The target is an OmpR/PhoB-type domain-containing protein from Eubacteriales.

Target sequence: MFDINMDKVYVKTFGGFDLYYRGELIYFSSSKAKELLAVLVDWRGKAVTLAHLAGVLSEGERDEAAAKQAVHLAWHRLKQTLKKYGIEKIVIKGRGTYAVNKEQIVCDSYDMVRQVEGASNYFAGEYMPEYSWAEVTLSSLMRDYFEEEF

Starting minibinder sequence: SEFEMQLELREVGKEVRSAIRRFRRKLRRLKSRPDVDEEEIKKLIEDFIKKLDKVQEEVQEIYEKYAEADEQ

Computed backbone of the complex, before any changes:
């Protein structure tokens, strides 16, 4: 039997990036908004700057000012989606910074990093496969996984 | 800047993807052989871990490069 904390948002990162709240899959109509949230999740609650997000999300845009404007749009759309599901609490906006609120989520990769018993059993070598920038974190996860086994 | 740092990290991500694909291919081929022993598998994994260590060093160097620039 699986116990679910109805006050938490469940974040899946192994095999694909998705969110669940009270058993419902969160649908993102904006792929850039979803990707922005993925970056915040990847940083495990640490503050992420606007410049950082602009760099990650730019995808060939060389004009930093234009890239920052795209982040503002993605952030607005992200907030709209979170509001629709009543889960705005999972993100924190500071002055020029963005973060996920670790206290409001349960995340498979976080559990693995914290060495929660059995958490690595759900890691099959894929972490946020939708996003090329996530390959850096994947390398750390694979490094940890193989060290644990050998 | 952090913007430029992320552009450099994108290239490291491509390197990781290539390394993982190569590792998976080599491991699959090694396990398909009836004469393979555990020492060959261990060697392959050790080489992969060494590659990942070098990637982690490269990432750290990029972070330090831009941290020093920000302090100036």
């Amino acid at each position: 039997m699986f116990d679910i904390n109805m006050d938490k948002v469940y974040v899946k990162t192994f095999g694909g990036f998705d969110l669940y709240y009270r058993g419902e899959l969160i649908y993102f109509s904006s792929s850039k908004a979803k990707e922005l949230l993925a970056v915040l999740v990847d940083w495990r609650g640490k503050a992420v700057t606007l410049a950082h997000l602009a760099g990650v999300l730019s995808e060939g845009e060389r004009d930093e000012a234009a890239a920052k404007q795209a982040v503002h749009l993605a952030w607005h759309r992200l907030k709209q989606t979170l509001k629709k599901y009543g889960i705005e609490k999972i993100v924190i906006k500071g002055r020029g910074t963005y973060a996920v609120n670790k206290e409001q989520i349960v995340c498979d990769s976080y559990d693995m990093v914290r060495q929660v018993e059995g958490a690595s059993n759900y890691f099959a070598g894929e972490y946020m496969p939708e996003y090329s920038w996530a390959e850096v974190t994947l390398s750390s996860l694979m490094r940890d996984y193989f060290e644990e086994e050998f | 800047s952090e913007f430029e740092m992320q552009l450099e990290l994108r290239e490291v991500g491509k390197e990781v993807r290539s390394a993982i694909r190569r590792f998976r291919r080599k491991l699959r081929r090694l396990k398909s052989r009836p004469d393979v022993d555990e020492e060959e598998i261990k060697k392959l994994i050790e080489d992969f871990i060494k590659k990942l260590d070098k990637v982690q060093e490269e990432v750290q160097e990029i972070y330090e490069k831009y941290a020093e620039a920000d302090e100036q």

All structures and binding effects described here are computed estimates that experiments would have to confirm.

Candidate 1 changes Ile49 to Asp in the binder's second helix and is predicted to weaken binding. Ile49 rests against the target's Arg143 and Phe146, whereas with Asp the binder cannot be placed reliably on the target. Although Asp could in principle pair with arginine, a short, charged side chain is probably a poor substitute for hydrocarbon beside an aromatic ring. The starting design remains the current lead.

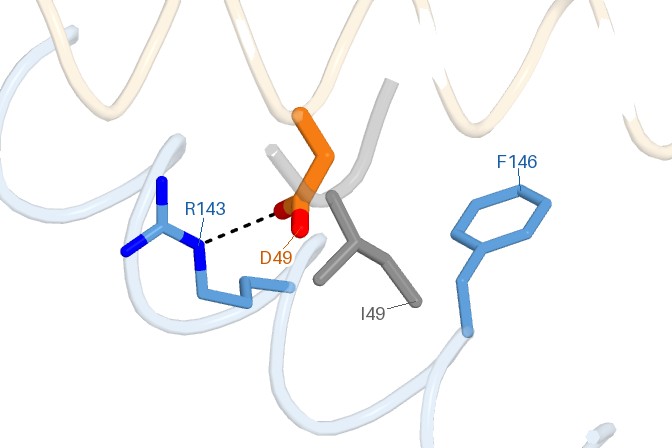
Ile49 to Asp near the target's Arg143 and Phe146, with the old side chain in gray, the new one in orange and target residues in blue. These views use one predicted model apiece and draw its polar contacts as dashes; the text counts only contacts that most of the models share.

Candidate 2, Val16 to Ala in the binder's first helix, ranks about level with the current lead. Val16 meets the target's Glu135 and Ser139, while the shorter Ala reaches only Glu135. The contact with Ser139 appears to be worth little in this setting. Val16 is retained.

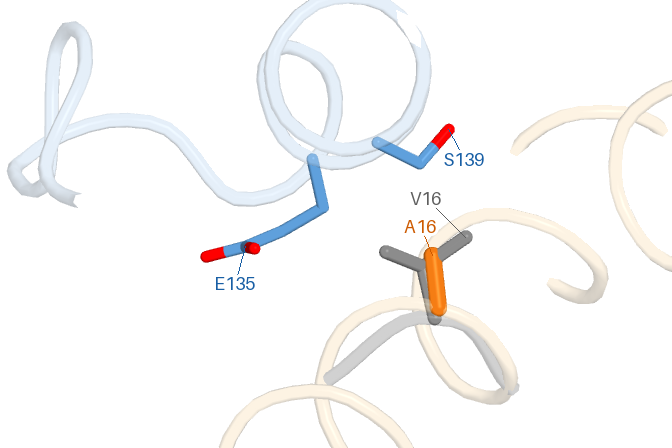
Val16 to Ala, shown with the target's Glu135 and Ser139.

Candidate 3 replaces Gln6 with Ala in the first helix and comes out ahead in the prediction. Ala gives up a hydrogen bond to the target's His52 but still lies against His52, Gly55 and Val56. Elsewhere, binder Val12 gains contact with target Val136, and binder Glu2 loses its hydrogen bond to target Thr49. A compact, helix-favoring residue may suit this surface better than a flexible amide does. This candidate becomes the current lead.

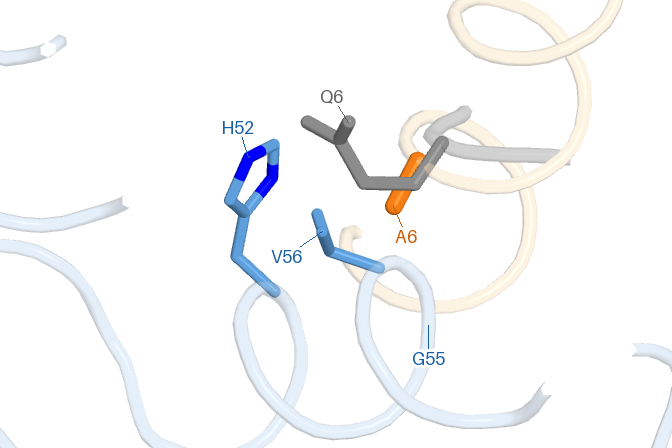
Gln6 to Ala, shown with the target's His52, Gly55 and Val56.

Candidate 4 combines Gly13 to Ala in the first helix with Lys42 to Arg in the second, and is predicted to strengthen binding considerably. Gly13 only grazes the target's Ser132, Glu135 and Val136, whereas the new methyl group meets Trp133. Lys42 lies against target Phe150, but Arg makes no consistent contact in this model. Binder Arg17 loses its salt bridge to target Glu135, and binder Asp53 fits less closely against target Arg143. Ala plausibly fills a small gap and steadies the helix, although the two edits cannot be credited separately. Both are carried forward.

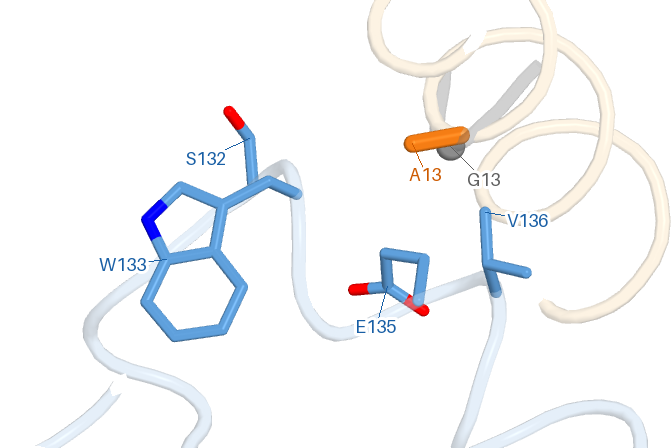
Gly13 to Ala, shown with the target's Ser132, Trp133, Glu135 and Val136.

Candidate 5, with Ala6 to Ile in the first helix and Val55 to Leu in the second, ranks worse. Ile adds the target's Val56 to the His52 and Gly55 contacts that Ala makes in the current lead. Val55 skims target Ser139, and Leu finds no lasting partner. The additional contact brings no net benefit, but either edit could be responsible for the decline. Neither is kept.

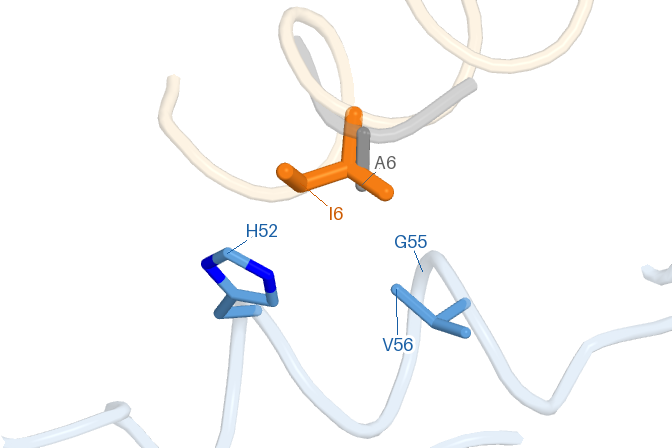
Ala6 to Ile, shown with the target's His52, Gly55 and Val56.

Candidate 6 pairs Glu2 to Ala, at the start of the first helix, with Ile45 to Leu in the second, and leaves predicted binding essentially unchanged. Ala preserves contact with the target's Ala51 and His52, as Leu does with Phe146 and Phe150. Binder Ala6 loses touch with target His52, and binder Arg10 with target Val56. Unless the edits offset each other, position 2 needs no charge and position 45 accepts either aliphatic isomer. The current lead stands.

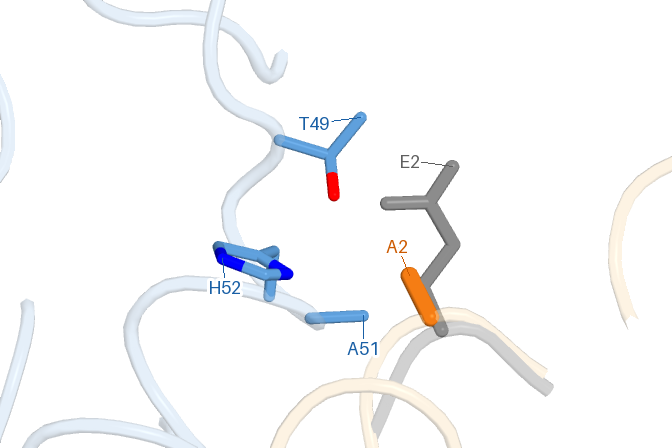
Glu2 to Ala, shown with the target's Thr49, Ala51 and His52.

In candidate 7, Val59 to Tyr in the second helix is computed to be strongly unfavorable. Tyr turns a marginal contact with the target's Val136 into a fuller one. However, despite some gains elsewhere, the binder's Glu2, Val16 and Leu52 lose contact with the target's His52, Ser139 and Met142, respectively. Changes this widespread suggest that the bulky ring shifts how the helices sit on the target. Val59 stays.

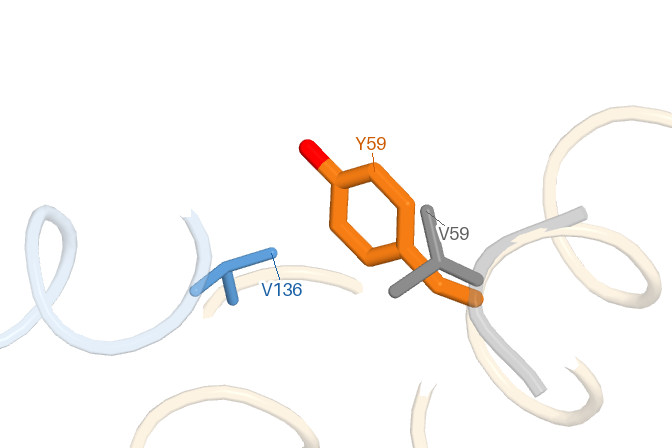
Val59 to Tyr, shown with the target's Val136.

Candidate 8 changes Val16 to Leu in the first helix, with a result computed to be neutral. Leu keeps the target's Glu135 and Ser139 and extends to Val136. Among other shifts, binder Arg17 gains target Ser132, while binder Leu52 loses target Met142. There seems to be room for a longer side chain, but no net reward for it, and the edit is not adopted.

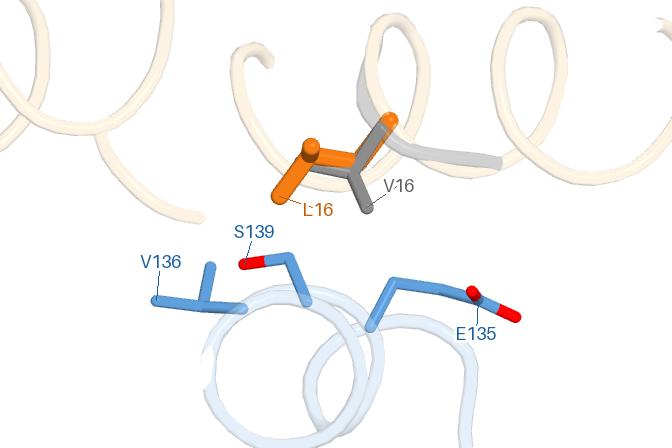
Val16 to Leu, shown with the target's Glu135, Val136 and Ser139.

Candidate 9, Arg24 to Met in the first helix, comes out behind in the prediction. Arg24 donates a hydrogen bond to the backbone of Gly125, in a target loop. Met has no side-chain donor and merely brushes target Met142. Binder Phe48 also loses target Phe146, and a restored salt bridge between binder Arg17 and target Glu135 does not compensate. The missing link to the loop is a likely cause, and Arg24 is retained.

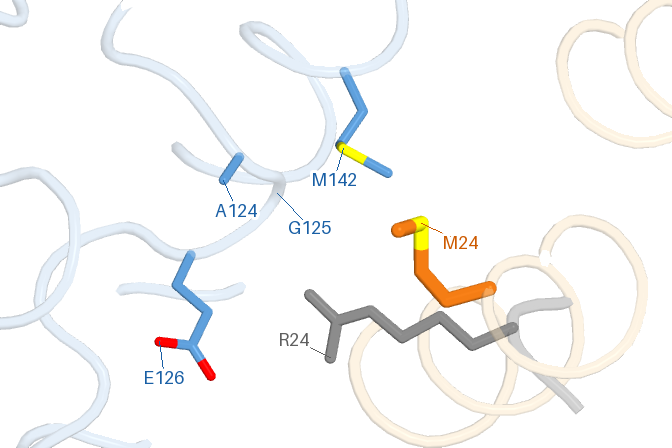
Arg24 to Met, shown with the target's Ala124, Gly125, Glu126 and Met142.

Candidate 10 makes two edits, Glu2 to Ile in the first helix and Asp53 to Gly in the second, and is predicted to weaken binding. Like Glu, Ile lies against the target's Ala51 and His52. Gly gives up the salt bridge to target Arg143 and hardly reaches that residue. Because glycine also tends to destabilize helices, position 53 is the likelier source of the penalty, though the edit is not tested alone. Both edits are dropped.

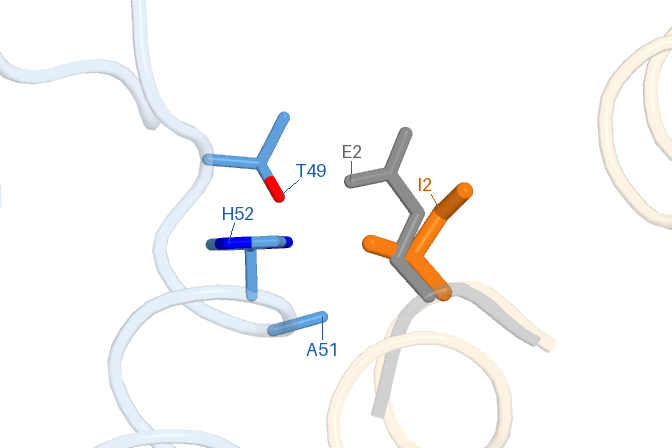
Glu2 to Ile, shown with the target's Thr49, Ala51 and His52.

With Ile45 to Tyr in the second helix, candidate 11 ranks worse than the current lead. Both side chains meet the target's Phe146 and Phe150, so the contacts do not explain the result. Given the apparent tolerance of Leu, this aromatic patch may accommodate a medium-sized aliphatic group more easily than a larger ring with a polar hydroxyl. Ile45 stays.

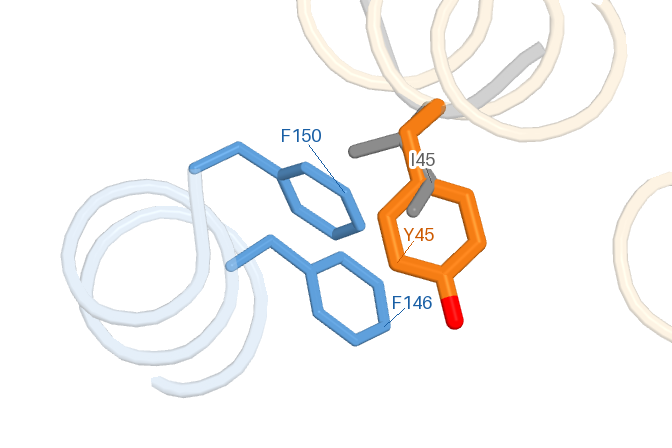
Ile45 to Tyr, shown with the target's Phe146 and Phe150.

Candidate 12 combines Phe3 to Tyr with Val16 to Leu, both in the first helix, and comes out roughly even in the prediction. Phe3 nestles among the target's Ala54, Gly55, Arg62, Glu64 and Ala67. Tyr loses Arg62 and Ala67 but gains Ala51 and a hydrogen bond to the backbone of Glu61. Leu16 again adds target Val136. Since Leu16 alone is neutral, Tyr appears to be an even trade for Phe. The current lead is unchanged.

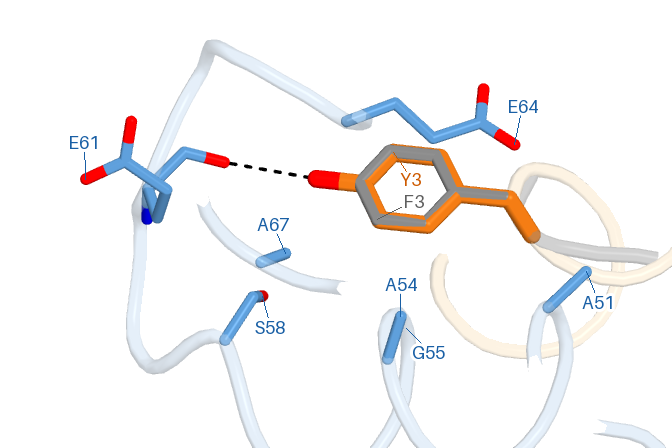
Phe3 to Tyr, shown with the target's Ala51, Ala54, Gly55, Ser58, Glu61, Glu64 and Ala67.

Candidate 13 introduces Gln56 to Trp in the second helix and is computed to be unfavorable. Gln has only a glancing contact with the target's Ser140, and Trp an equally faint one with Val136. As with Tyr59, binder Val16 loses target Ser139 and binder Leu52 loses target Met142. The large ring probably disturbs neighboring contacts without finding a pocket of its own. The edit is set aside.

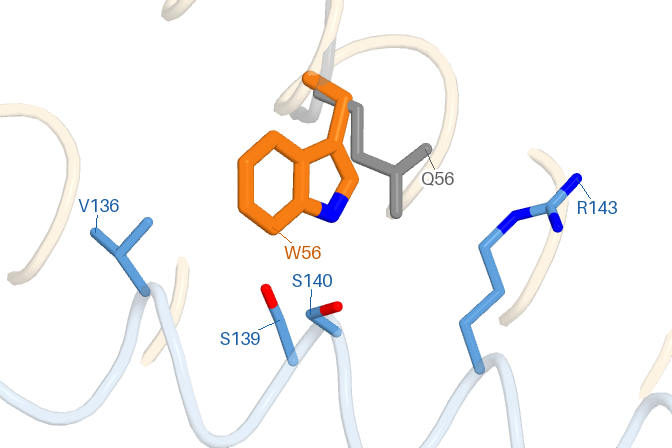
Gln56 to Trp, shown with the target's Val136, Ser139, Ser140 and Arg143.

For candidate 14, Arg24 to Leu in the first helix is predicted to weaken binding. The hydrogen bond to the backbone of target Gly125 disappears, Leu scarcely reaches target Met142, and binder Phe48 again loses target Phe146. The similar results for Met and Leu suggest that this position needs a long side chain able to donate a hydrogen bond. Arg24 remains.

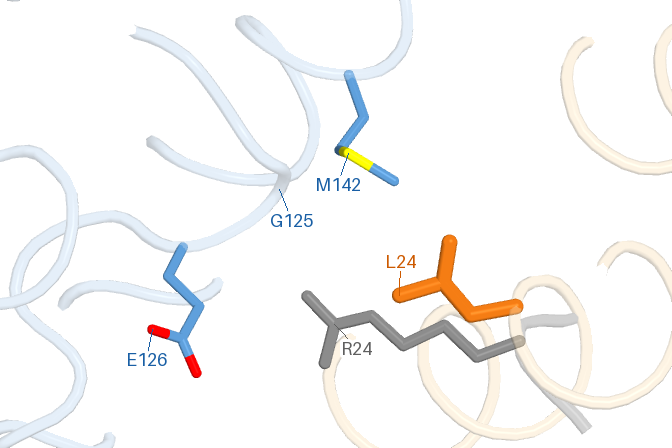
Arg24 to Leu, shown with the target's Gly125, Glu126 and Met142.

Candidate 15 carries Ala6 to Val and Phe23 to Val, both in the first helix, and comes out far behind in the prediction. Val6 adds the target's Val56 to His52 and Gly55, as Ile did. Phe23 lies against target Phe146, whereas Val23 has no dependable contact. Losing the aromatic pairing is a plausible cause, but Val6 may share the cost, since both candidates with a β-branched residue at position 6 rank worse. Neither edit is kept.

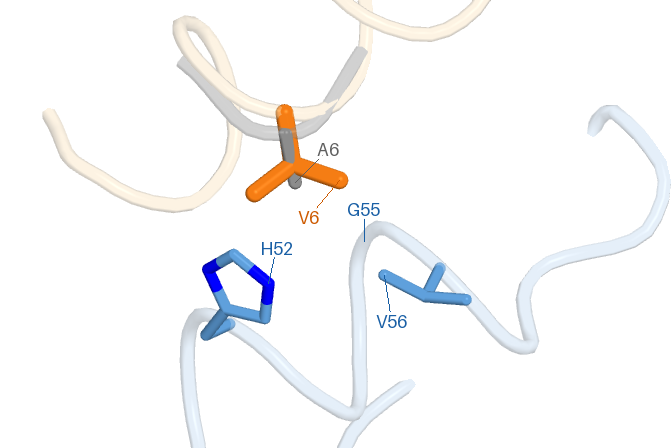
Ala6 to Val, shown with the target's His52, Gly55 and Val56.

Candidate 16, Phe3 to Arg in the first helix, ranks worse. Of the target residues surrounding Phe, Arg retains only Gly55, while adding a hydrogen bond to the backbone of Glu61. Binder Arg10 gains a salt bridge to target Glu59 but loses Val56, and binder Leu7 loses target Gly55. Tyr bonds to the same backbone without a penalty, which suggests that the broad contact of an aromatic ring is what matters. Phe3 stays.

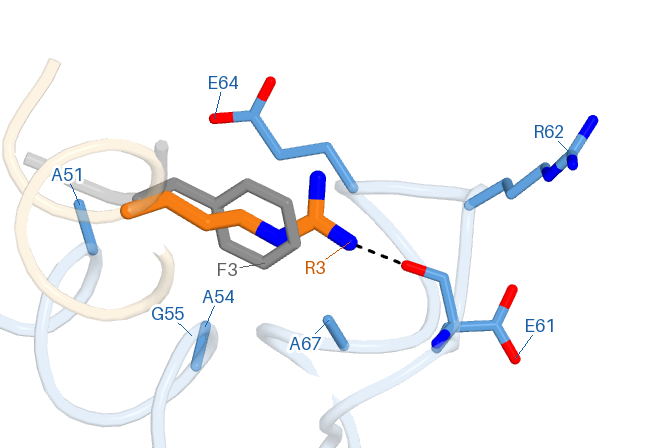
Phe3 to Arg, shown with the target's Ala51, Ala54, Gly55, Glu61, Arg62, Glu64 and Ala67.

Candidate 17 revisits Val16 to Ala in the first helix and is predicted to strengthen binding. Ala again keeps the target's Glu135 and gives up Ser139, but now binder Ile20 takes over Ser139, and binder Phe23 gains target Met142. That last contact also appears in poorer candidates, so it cannot be the whole explanation. With Ala6, Ala13 and Arg42 in place, the smaller residue may let the helix settle more snugly, and an edit that was neutral in the starting design becomes useful. This candidate is the new current lead.

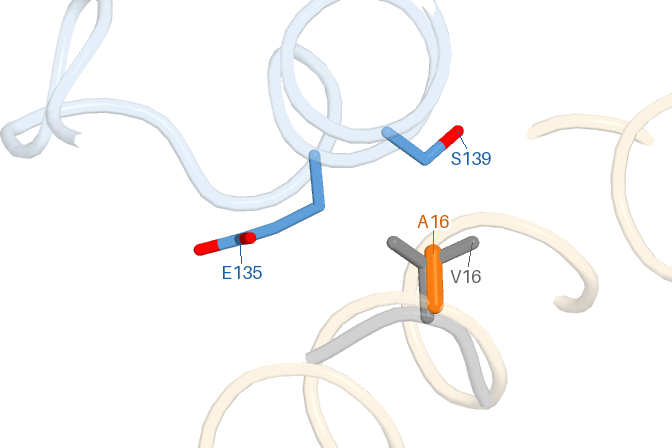
Val16 to Ala, shown with the target's Glu135 and Ser139.

In candidate 18, Ile20 to Arg in the first helix is computed to be unfavorable. Ile20 sits against the target's Leu138, Ser139 and Met142. Arg keeps Leu138 and Met142 and forms a salt bridge with Glu135, but loses Ser139. Binder Ala16 also loses target Glu135, and binder Phe23 loses target Met142. The ion pair apparently does not repay the disruption of this largely nonpolar patch, and Ile20 is retained.

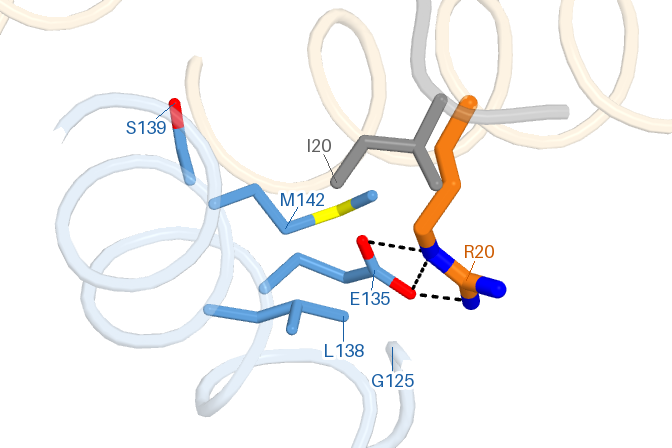
Ile20 to Arg, shown with the target's Gly125, Glu135, Leu138, Ser139 and Met142.

The best design overall is candidate 17, which carries Gln6 to Ala, Gly13 to Ala, Val16 to Ala and Lys42 to Arg. It ranks far better than the starting design, and its interface is predicted with confidence. In this model, binder Arg42 does reach target Phe150, and binder Gln56 forms a hydrogen bond with target Ser139.

Final sequence: SEFEMALELREVAKEARSAIRRFRRKLRRLKSRPDVDEEEIRKLIEDFIKKLDKVQEEVQEIYEKYAEADEQ

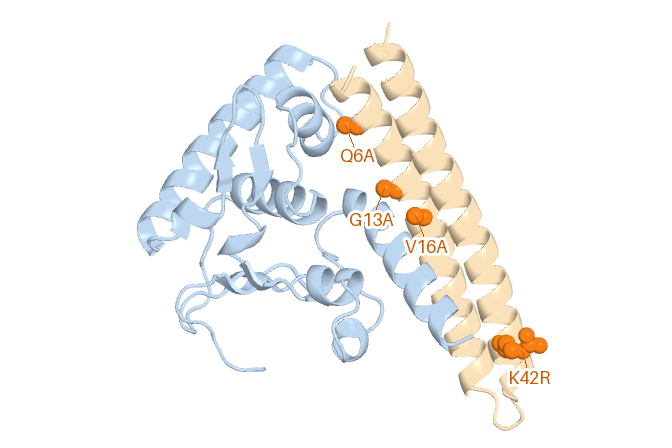
The final complex, with the target in pale blue, the binder in pale orange and the side chains that differ from the start as orange spheres.

The predictions favor a binder that covers the target's Leu138, Met142, Phe146 and Phe150 with nonpolar side chains. Ile20, Phe23, Ile45, Phe48, Ile49 and Leu52 do this, and Leu appears acceptable at position 45. At the other patch, around the target's Ala54 and Gly55, binder position 3 does best with Phe or Tyr. Alanine is favored at binder positions 6 and 13 and, once the other retained edits are present, at 16, although Ala13 is tested only together with Arg42.

Among the polar contacts, the evidence is clearest for keeping binder Arg24 on the backbone of target Gly125, and less direct for the salt bridge from binder Asp53 to target Arg143. Binder Arg10 bonds to the target's Gly55 backbone and Ser58 but is never varied. The predictions disfavor Arg at binder positions 3 and 20, Asp at 49, Met or Leu at 24, and large aromatic rings at 45, 56 and 59. An added contact or salt bridge is not expected to help if it comes at the expense of the surrounding fit.